The target was the RNA-binding protein KhpA from an Acidobacteriota bacterium.

Target sequence: MSRSRDVVEVIAQTLADRADNVTVAERDGGDVTHIELSTAGHDLGRMIGRQGRTAAAIRTLAELAESDERRVSVDIVDTP

Starting nanobody, numbered sequentially along the chain: EVQLVESGGGLVQAGGSLRLSCVASGIIFDDDVLAWYRQPPGNERDWVATIFLIVTVYADSVKGRFTVSRDNAKNTLYLQMNSLEPEDTATYYCWDLDDDIWGQGTLVTVSS

A model of the two together, with the target as the first chain:
Amino acid sequence: MSRSRDVVEVIAQTLADRADNVTVAERDGGDVTHIELSTAGHDLGRMIGRQGRTAAAIRTLAELAESDERRVSVDIVDTP
Amino acid sequence: EVQLVESGGGLVQAGGSLRLSCVASGIIFDDDVLAWYRQPPGNERDWVATIFLIVTVYADSVKGRFTVSRDNAKNTLYLQMNSLEPEDTATYYCWDLDDDIWGQGTLVTVSS
Repeated sequence: MSRSRDVVEVIAQTLADRADNVTVAERDGGDVTHIELSTAGHDLGRMIGRQGRTAAAIRTLAELAESDERRVSVDIVDTP
Repeated sequence: EVQLVESGGGLVQAGGSLRLSCVASGIIFDDDVLAWYRQPPGNERDWVATIFLIVTVYADSVKGRFTVSRDNAKNTLYLQMNSLEPEDTATYYCWDLDDDIWGQGTLVTVSS
């Protein structure tokens, strides 16, 4: 697993009501690392934050953690 | 208005240590993305480290030698610099990414 995925997971678990409300999946898209953060619907607002500031922070930290300077895409979704 | 003030810079010999502080006024750091940057003489500003919540990411050049911490009660961001090298000589800046605000910088000079 990438450092970017692990960073996203730690942040999300810190924000969530319970750490097990969070699932983080990773997919290699060539030049882009795709990360999907799935969370319980009632935690979704915490992951997005006011004016999207928290989501932006998550994406910033994931990008910085990527040592190969590959692009990182983070999708934040409700668990189906 | 909002201000960030760095302090703790100075002259230190190679192998030495310094702790820099960045104190905020007019904002609360709690959930902000905060960073340290440095500008060596005659060069562009380089990224050093970024912290959000309990997670910190470091530039490879400082990993293992520098540690970022924060004290939310004091609204202060710290940079502990150990095993300093002459290449660490720079003006160090604190940055609040969320508010897009920089401090004035504090000069660190590492002599051999």

All structures and outcomes described here came from computed predictions, and no affinity was measured.

The first mutant changed phenylalanine 52 to tryptophan in the nanobody's CDR2 loop, where the phenyl ring lay against the target's Ile11, Ala57 and Leu61. The mutation was predicted to impair binding severely, and the starting design remained the baseline. No reliable bound arrangement emerged for the mutant. Tryptophan retained the aromatic character but added a second ring, which was probably more than the space among these helical residues could hold.

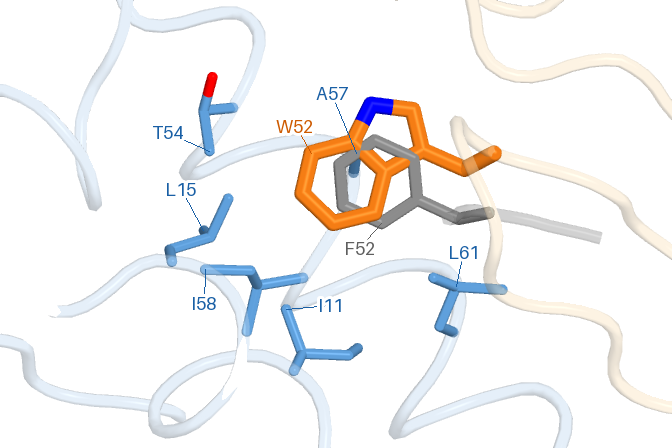
Phenylalanine 52 to tryptophan, with the old side chain in gray, the new one in orange and target residues, including Ile11, Ala57 and Leu61, in blue. These views use one predicted model apiece and draw its polar contacts as dashes; the description keeps to bonds found in a majority of the models.

The second mutant combined valine 57 to leucine in CDR2 with leucine 97 to glutamine in CDR3. The valine rested on the target's Leu61, Leu64 and Ala65, while the leucine only grazed its Thr60. Together the mutations were predicted to improve binding, and both entered the baseline. Leu57 kept the same partners, Gln97 settled against Thr60 and formed a hydrogen bond with it, and the nanobody's Val55 traded its contact with target Val7 for one with Leu61. Fuller hydrophobic packing and an amide suited to the threonine hydroxyl were both plausible benefits, but their shares could not be separated.

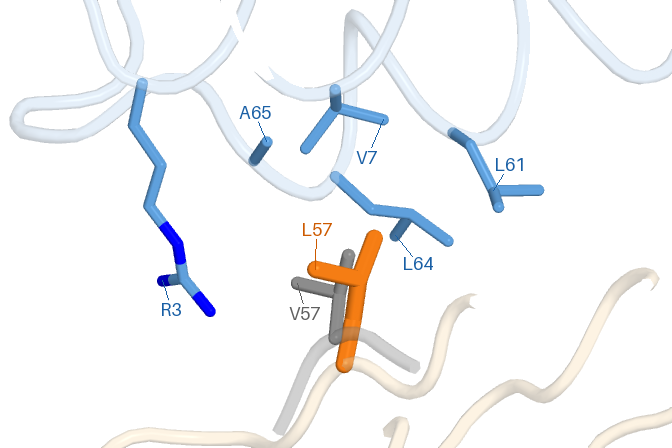
Valine 57 to leucine, near the target's Val7, Leu61, Leu64 and Ala65.

In CDR1, aspartate 32 to histidine replaced a residue that formed a salt bridge with the target's Arg53. Predicted binding was essentially unchanged, and the mutation was not kept. The histidine made no lasting contact with the target, which suggested that the bridge had been worth little. Ion pairs at a protein surface often gain barely more than they pay to shed water.

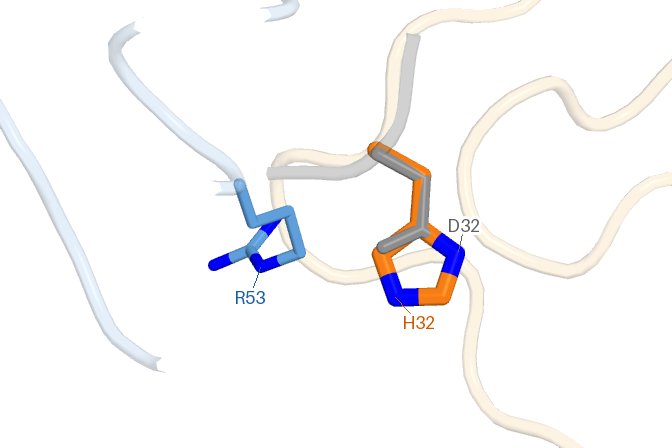
Aspartate 32 to histidine, with the target's Arg53.

Isoleucine 54 to valine was then paired with leucine 57 to methionine, both in CDR2. The isoleucine touched the target's Val10, and the leucine covered its Leu61, Leu64 and Ala65. This pair was predicted to impair binding greatly and was discarded. The shorter Val54 only brushed Val10 and Thr14, whereas Met57 kept the leucine's partners and also reached target Val7. Looser packing at position 54 or the greater flexibility of methionine could have been responsible. In either case, reaching an additional residue did not compensate.

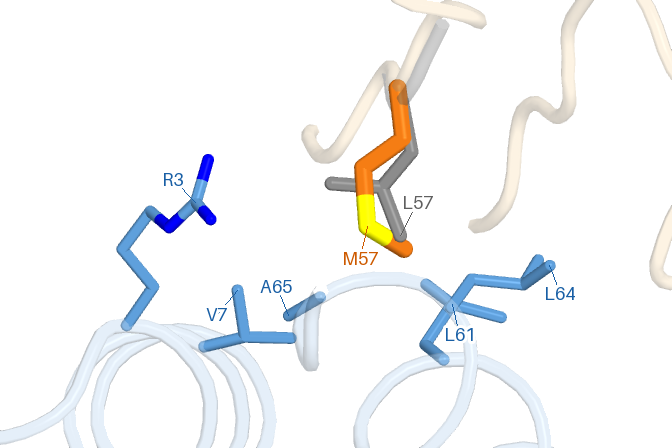
Leucine 57 to methionine, among the target's Val7, Leu61, Leu64 and Ala65.

Another mutant carried leucine 57 to serine and aspartate 98 to glutamate. The leucine occupied the patch formed by the target's Leu61, Leu64 and Ala65, and the CDR3 aspartate lay against target Arg53 in a salt bridge. The combination was predicted to impair binding sharply, so the baseline stood. The mutant could not be placed on the target with confidence. A small, polar serine would have left the hydrophobic patch poorly covered, although the longer acid at position 98 might also have contributed.

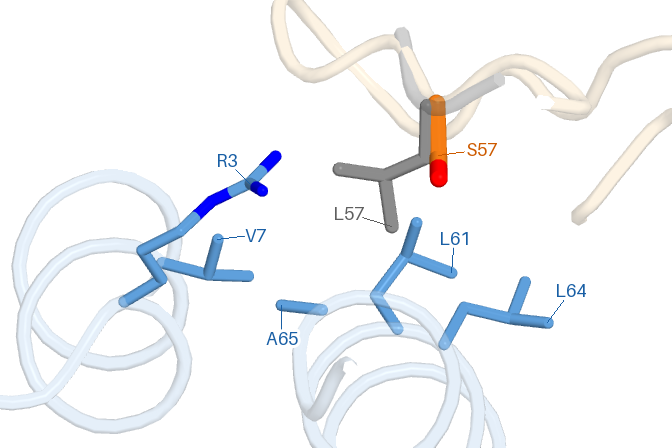
Leucine 57 to serine, facing the target's Leu61, Leu64 and Ala65.

Aspartate 32 to asparagine was tested together with threonine 50 to glutamine. The aspartate paired with the target's Arg53, and the threonine, in CDR2, sat against its Leu61 and Leu64. These mutations were predicted to impair binding heavily, and neither was retained. The modelled complex was too uncertain to interpret. Since histidine had already replaced Asp32 without apparent cost, suspicion fell on Gln50, which would have pushed a longer, polar side chain toward two leucines.

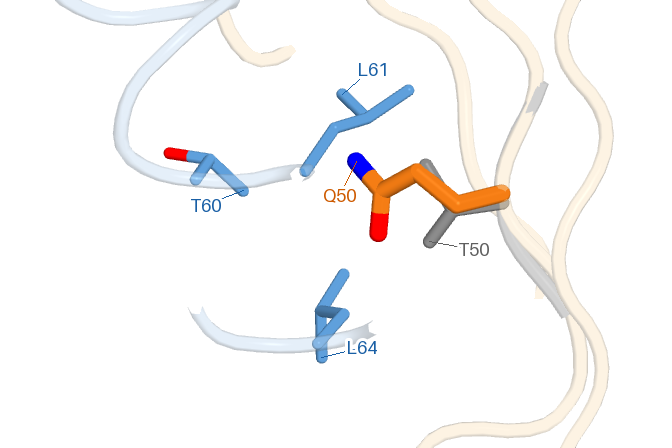
Threonine 50 to glutamine, beside the target's Thr60, Leu61 and Leu64.

The next mutant joined aspartate 32 to proline with leucine 53 to alanine, replacing the CDR1 partner of target Arg53 and a CDR2 residue that leaned on target Leu15. It was predicted to impair binding by a wide margin and was set aside. Pro32 had no persistent partner, and Ala53 barely reached the target's Thr14. Elsewhere in the nanobody, Phe29 came against Arg53, while Val33 lost contact with target Leu61. Trimming the leucine probably sacrificed useful hydrophobic packing, but proline, which restricts the backbone, might also have reshaped CDR1.

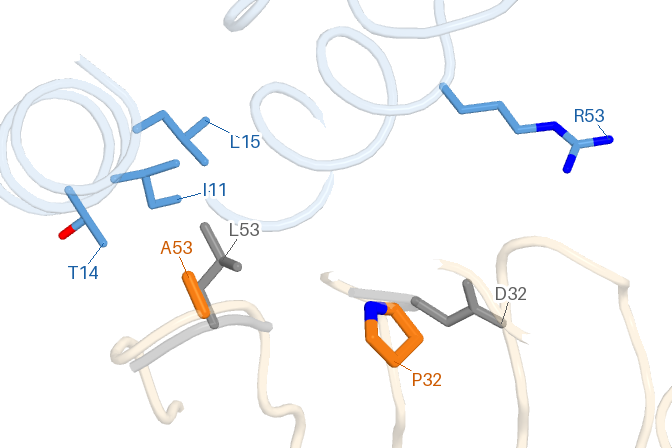
Leucine 53 to alanine and aspartate 32 to proline, with the target's Ile11, Thr14, Leu15 and Arg53.

Phenylalanine 52 to tyrosine added a hydroxyl to the ring that lay among the target's Ile11, Ala57 and Leu61. This mutation was predicted to improve binding and became part of the baseline. Tyr52 kept the same partners, and the nanobody's Asp98 stopped packing against target Arg53 while retaining its salt bridge. No new hydrogen bond appeared, so the contacts did not explain the gain. The site evidently accepted a small extension of the single ring, although it had not accepted the broader tryptophan.

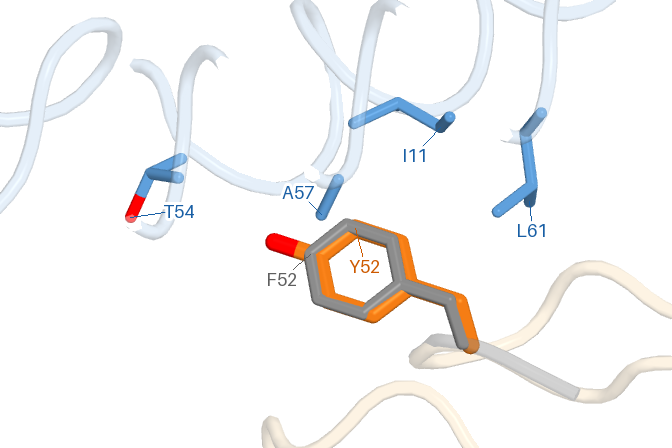
Phenylalanine 52 to tyrosine, surrounded by the target's Ile11, Thr54, Ala57 and Leu61.

Aspartate 32 to asparagine was next made alone, removing the charge that paired with the target's Arg53. It was predicted to leave binding about the same, and the aspartate stayed. Like histidine, asparagine found no steady partner on the target. The result reinforced the view that this salt bridge was dispensable and, although the baseline had since changed, pointed to Gln50 as the likely liability in the earlier double mutant.

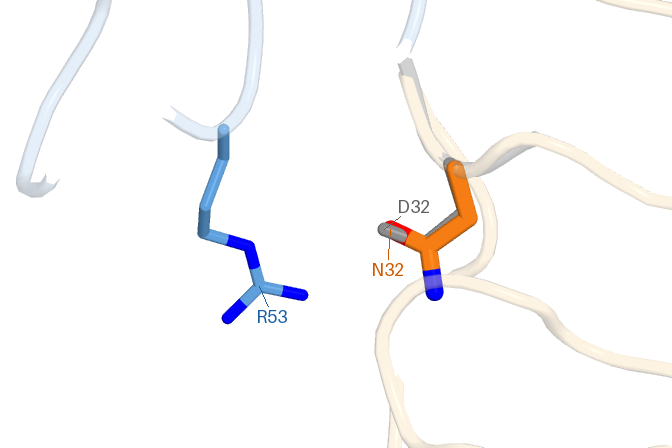
Aspartate 32 to asparagine, with the target's Arg53.

Two neighboring CDR2 residues were changed together, isoleucine 54 to leucine and valine 55 to leucine. The isoleucine contacted the target's Val10, and the valine its Val10 and Leu61. The pair was predicted to impair binding and was not carried forward. Leu54 no longer held on to the target, Leu55 lay against Ile11 and Leu61, and the nanobody's Leu53 lost target Leu15. Both mutations preserved hydrophobicity but moved the side-chain branch away from the backbone, so shape seemed to matter here, though neither could be blamed individually.

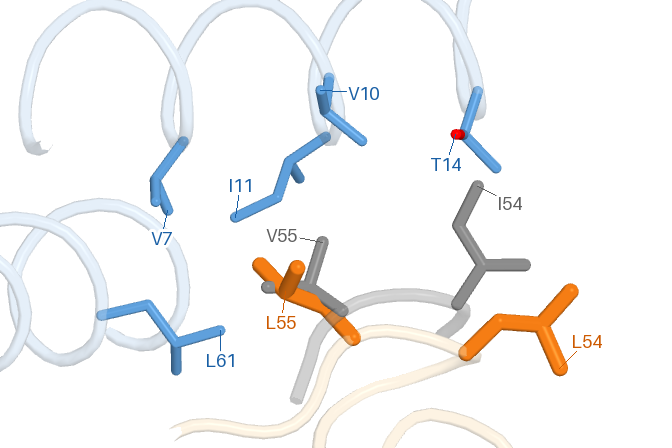
Valine 55 to leucine and isoleucine 54 to leucine, near the target's Val10, Ile11, Thr14 and Leu61.

Aspartate 31 to serine altered a CDR1 residue that engaged the target's Arg53 through both a salt bridge and a backbone hydrogen bond. The predicted effect on binding was negligible, and the baseline was kept. Ser31 made no consistent contact with the target. With other nanobody acids still nearby, the arginine perhaps had no need of this particular partner.

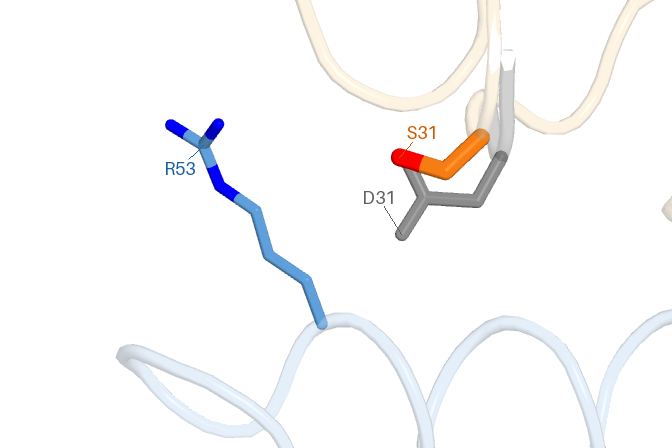
Aspartate 31 to serine, with the target's Arg53.

Leucine 57 to phenylalanine placed an aromatic ring where the leucine had met the target's Leu61, Leu64 and Ala65. On its own, this mutation was predicted to impair binding severely, and it was dropped. No dependable model of the complex was obtained. Because phenylalanine is also hydrophobic, the likely difficulty was steric, with a broad, rigid ring unable to fit where the smaller aliphatic side chain had.

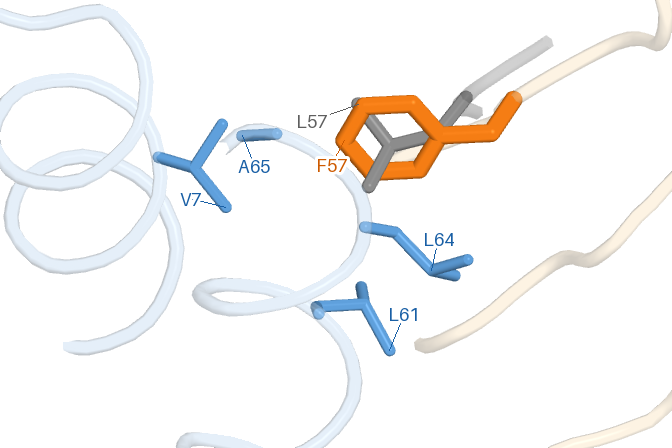
Leucine 57 to phenylalanine, beside the target's Val7, Leu61, Leu64 and Ala65.

Tyrosine 52 to arginine exchanged the ring lying against the target's Ile11, Ala57 and Leu61 for a long, positively charged side chain. The exchange was predicted to impair binding drastically, so tyrosine remained. The mutant had no well-defined position on the target. Arginine would have given up the ring's packing and brought a charge among nonpolar residues that could not compensate for its loss of water.

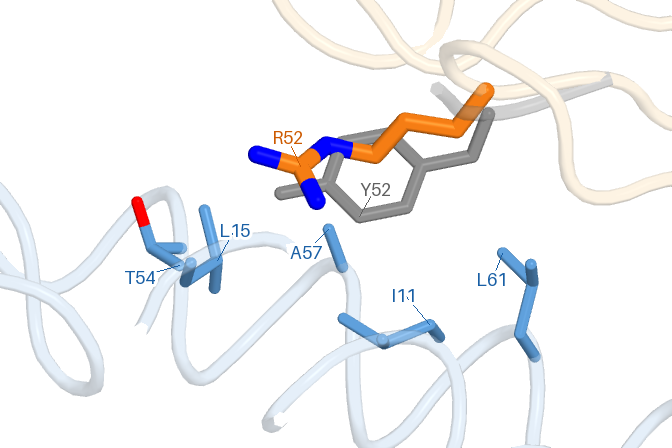
Tyrosine 52 to arginine, laid onto the baseline's pose, with the target's Ile11, Leu15, Ala57 and Leu61.

In CDR3, aspartate 98 to asparagine neutralized another residue that formed a salt bridge with the target's Arg53. The mutation was predicted to improve binding, and the baseline now included it. Asn98 rested against the arginine without an ion pair, and the adjacent Gln97 gained a hydrogen bond to the backbone of target Ala56. A neutral amide may have been easier to bury, or may have let the loop settle into a better position for the glutamine.

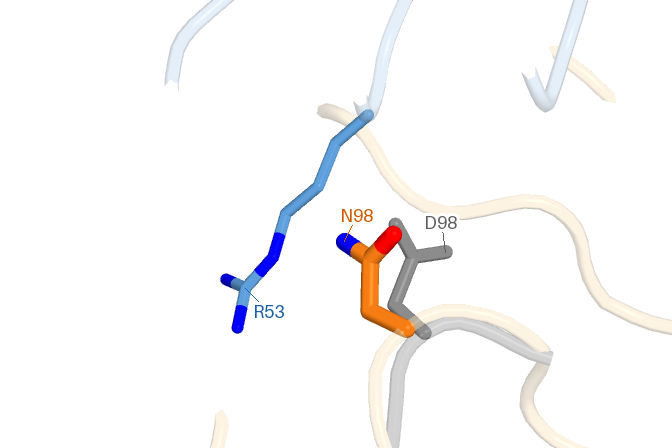
Aspartate 98 to asparagine, next to the target's Arg53.

Tyrosine 52 to tryptophan was combined with leucine 53 to arginine. The tyrosine contacted the target's Ile11, Ala57 and Leu61, and the leucine its Thr14 and Leu15. This mutant was predicted to impair binding greatly and was rejected. It yielded no trustworthy bound structure. Tryptophan alone had produced a similar result in the starting design and could have accounted for the loss, leaving the effect of a charge at position 53 unresolved.

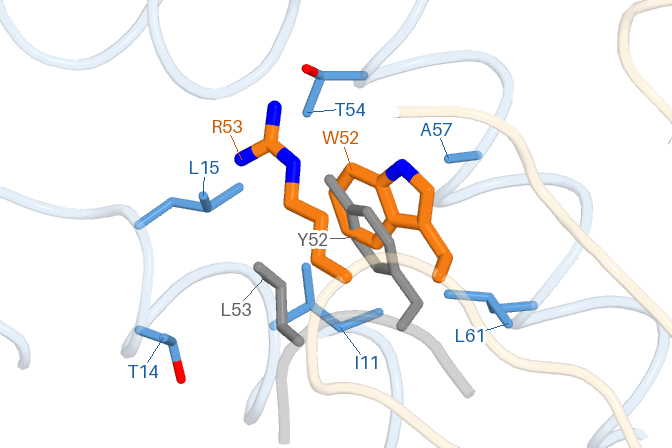
Tyrosine 52 to tryptophan and leucine 53 to arginine, with the target's Ile11, Thr14, Leu15, Ala57 and Leu61.

Tyrosine 52 to lysine and leucine 57 to isoleucine changed two residues that shared the target's Leu61, the former also touching Ile11 and Ala57, the latter Leu64 and Ala65. Jointly they were predicted to impair binding steeply, and the baseline held. The placement of the nanobody was again uncertain. Lysine probably met the same difficulty as arginine in this nonpolar site, so little could be concluded about isoleucine.

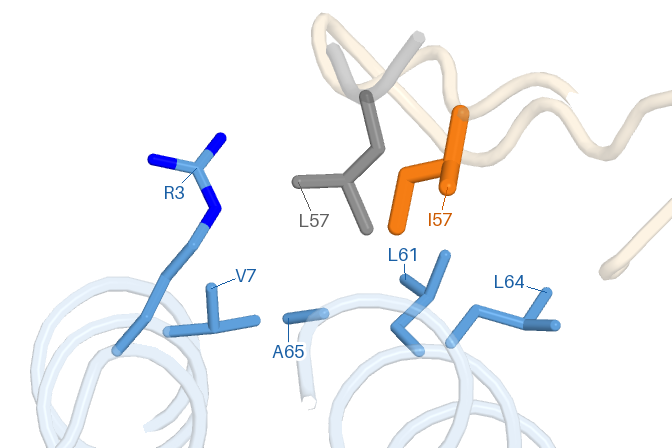
Leucine 57 to isoleucine, near the target's Val7, Leu61, Leu64 and Ala65.

Valine 33 to histidine altered a CDR1 side chain that nestled against the target's Ala57 and Leu61. The mutation was predicted to impair binding markedly and was not adopted. His33 contacted Thr60 and Leu61 instead, while the nanobody's Gln97 lost its packing against Thr60 and its hydrogen bonds to both Thr60 and the Ala56 backbone. The larger, more polar ring appeared to have displaced the glutamine, spreading the damage to a second loop.

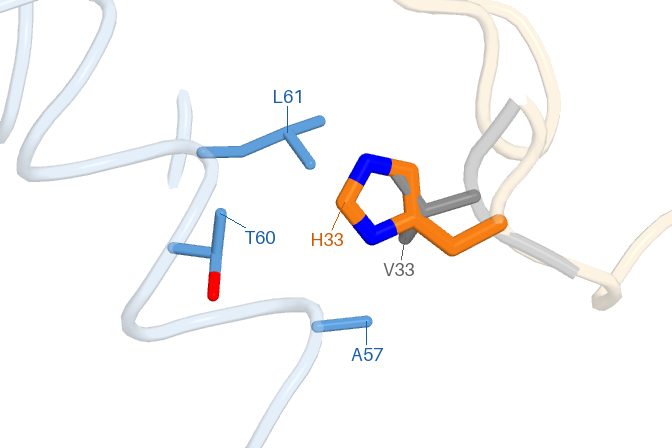
Valine 33 to histidine, against the target's Ala57, Thr60 and Leu61.

Leucine 53 to asparagine was paired with leucine 57 to tyrosine. The first leucine lay on the target's Thr14 and Leu15, and the second on its Leu61, Leu64 and Ala65. The two mutations were predicted to impair binding severely, and both leucines were kept. No convincing complex was modelled. Tyrosine probably fitted position 57 as poorly as phenylalanine had, and the polar asparagine may have added to the loss.

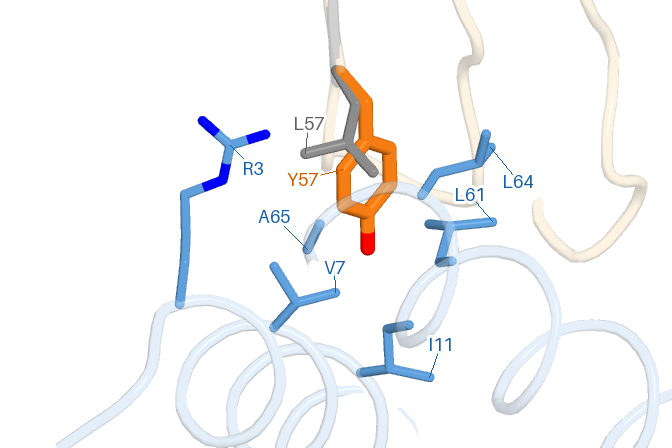
Leucine 57 to tyrosine, laid onto the baseline's pose, with the target's Val7, Ile11, Leu61, Leu64 and Ala65.

The best design overall carried phenylalanine 52 to tyrosine, valine 57 to leucine, leucine 97 to glutamine and aspartate 98 to asparagine. These mutations were predicted to improve binding greatly over the starting nanobody, and the interface was modelled with confidence.

Final sequence: EVQLVESGGGLVQAGGSLRLSCVASGIIFDDDVLAWYRQPPGNERDWVATIYLIVTLYADSVKGRFTVSRDNAKNTLYLQMNSLEPEDTATYYCWDQNDDIWGQGTLVTVSS

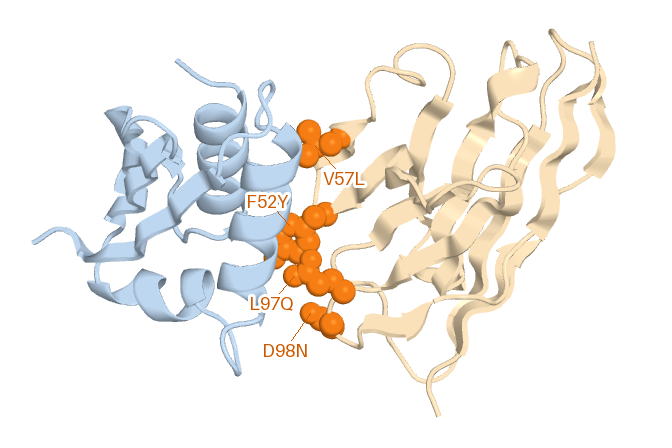
The whole final complex, with the target in pale blue, the nanobody in pale orange and the side chains that differ from the start as orange spheres.

The predictions favored a binder that covered the hydrophobic face of KhpA's helices with closely fitted side chains, mostly from CDR2. Position 52 called for a single aromatic ring against the target's Ile11, Ala57 and Leu61, preferably tyrosine, and disfavored tryptophan or a positive charge. Position 57 suited a medium-sized aliphatic residue such as leucine over target Leu61, Leu64 and Ala65, and disfavored phenylalanine. Position 33 favored compact valine over histidine. The nanobody's Thr50, Leu53, Ile54 and Val55 seemed best left in place, although they were changed only in double mutants, and its framework Trp47, which lay on target Leu64, was never varied.

Beside this hydrophobic core, the predictions favored neutral amides in CDR3, with Gln97 hydrogen bonding to the target's Thr60 and Ala56 backbone and Asn98 resting on its Arg53. Salt bridges to that arginine counted for little, since the acids at positions 31 and 32 were individually dispensable and position 98 did better uncharged. The changes to avoid were those that added excess bulk or charge to the hydrophobic core, or crowded Gln97 away from its partners.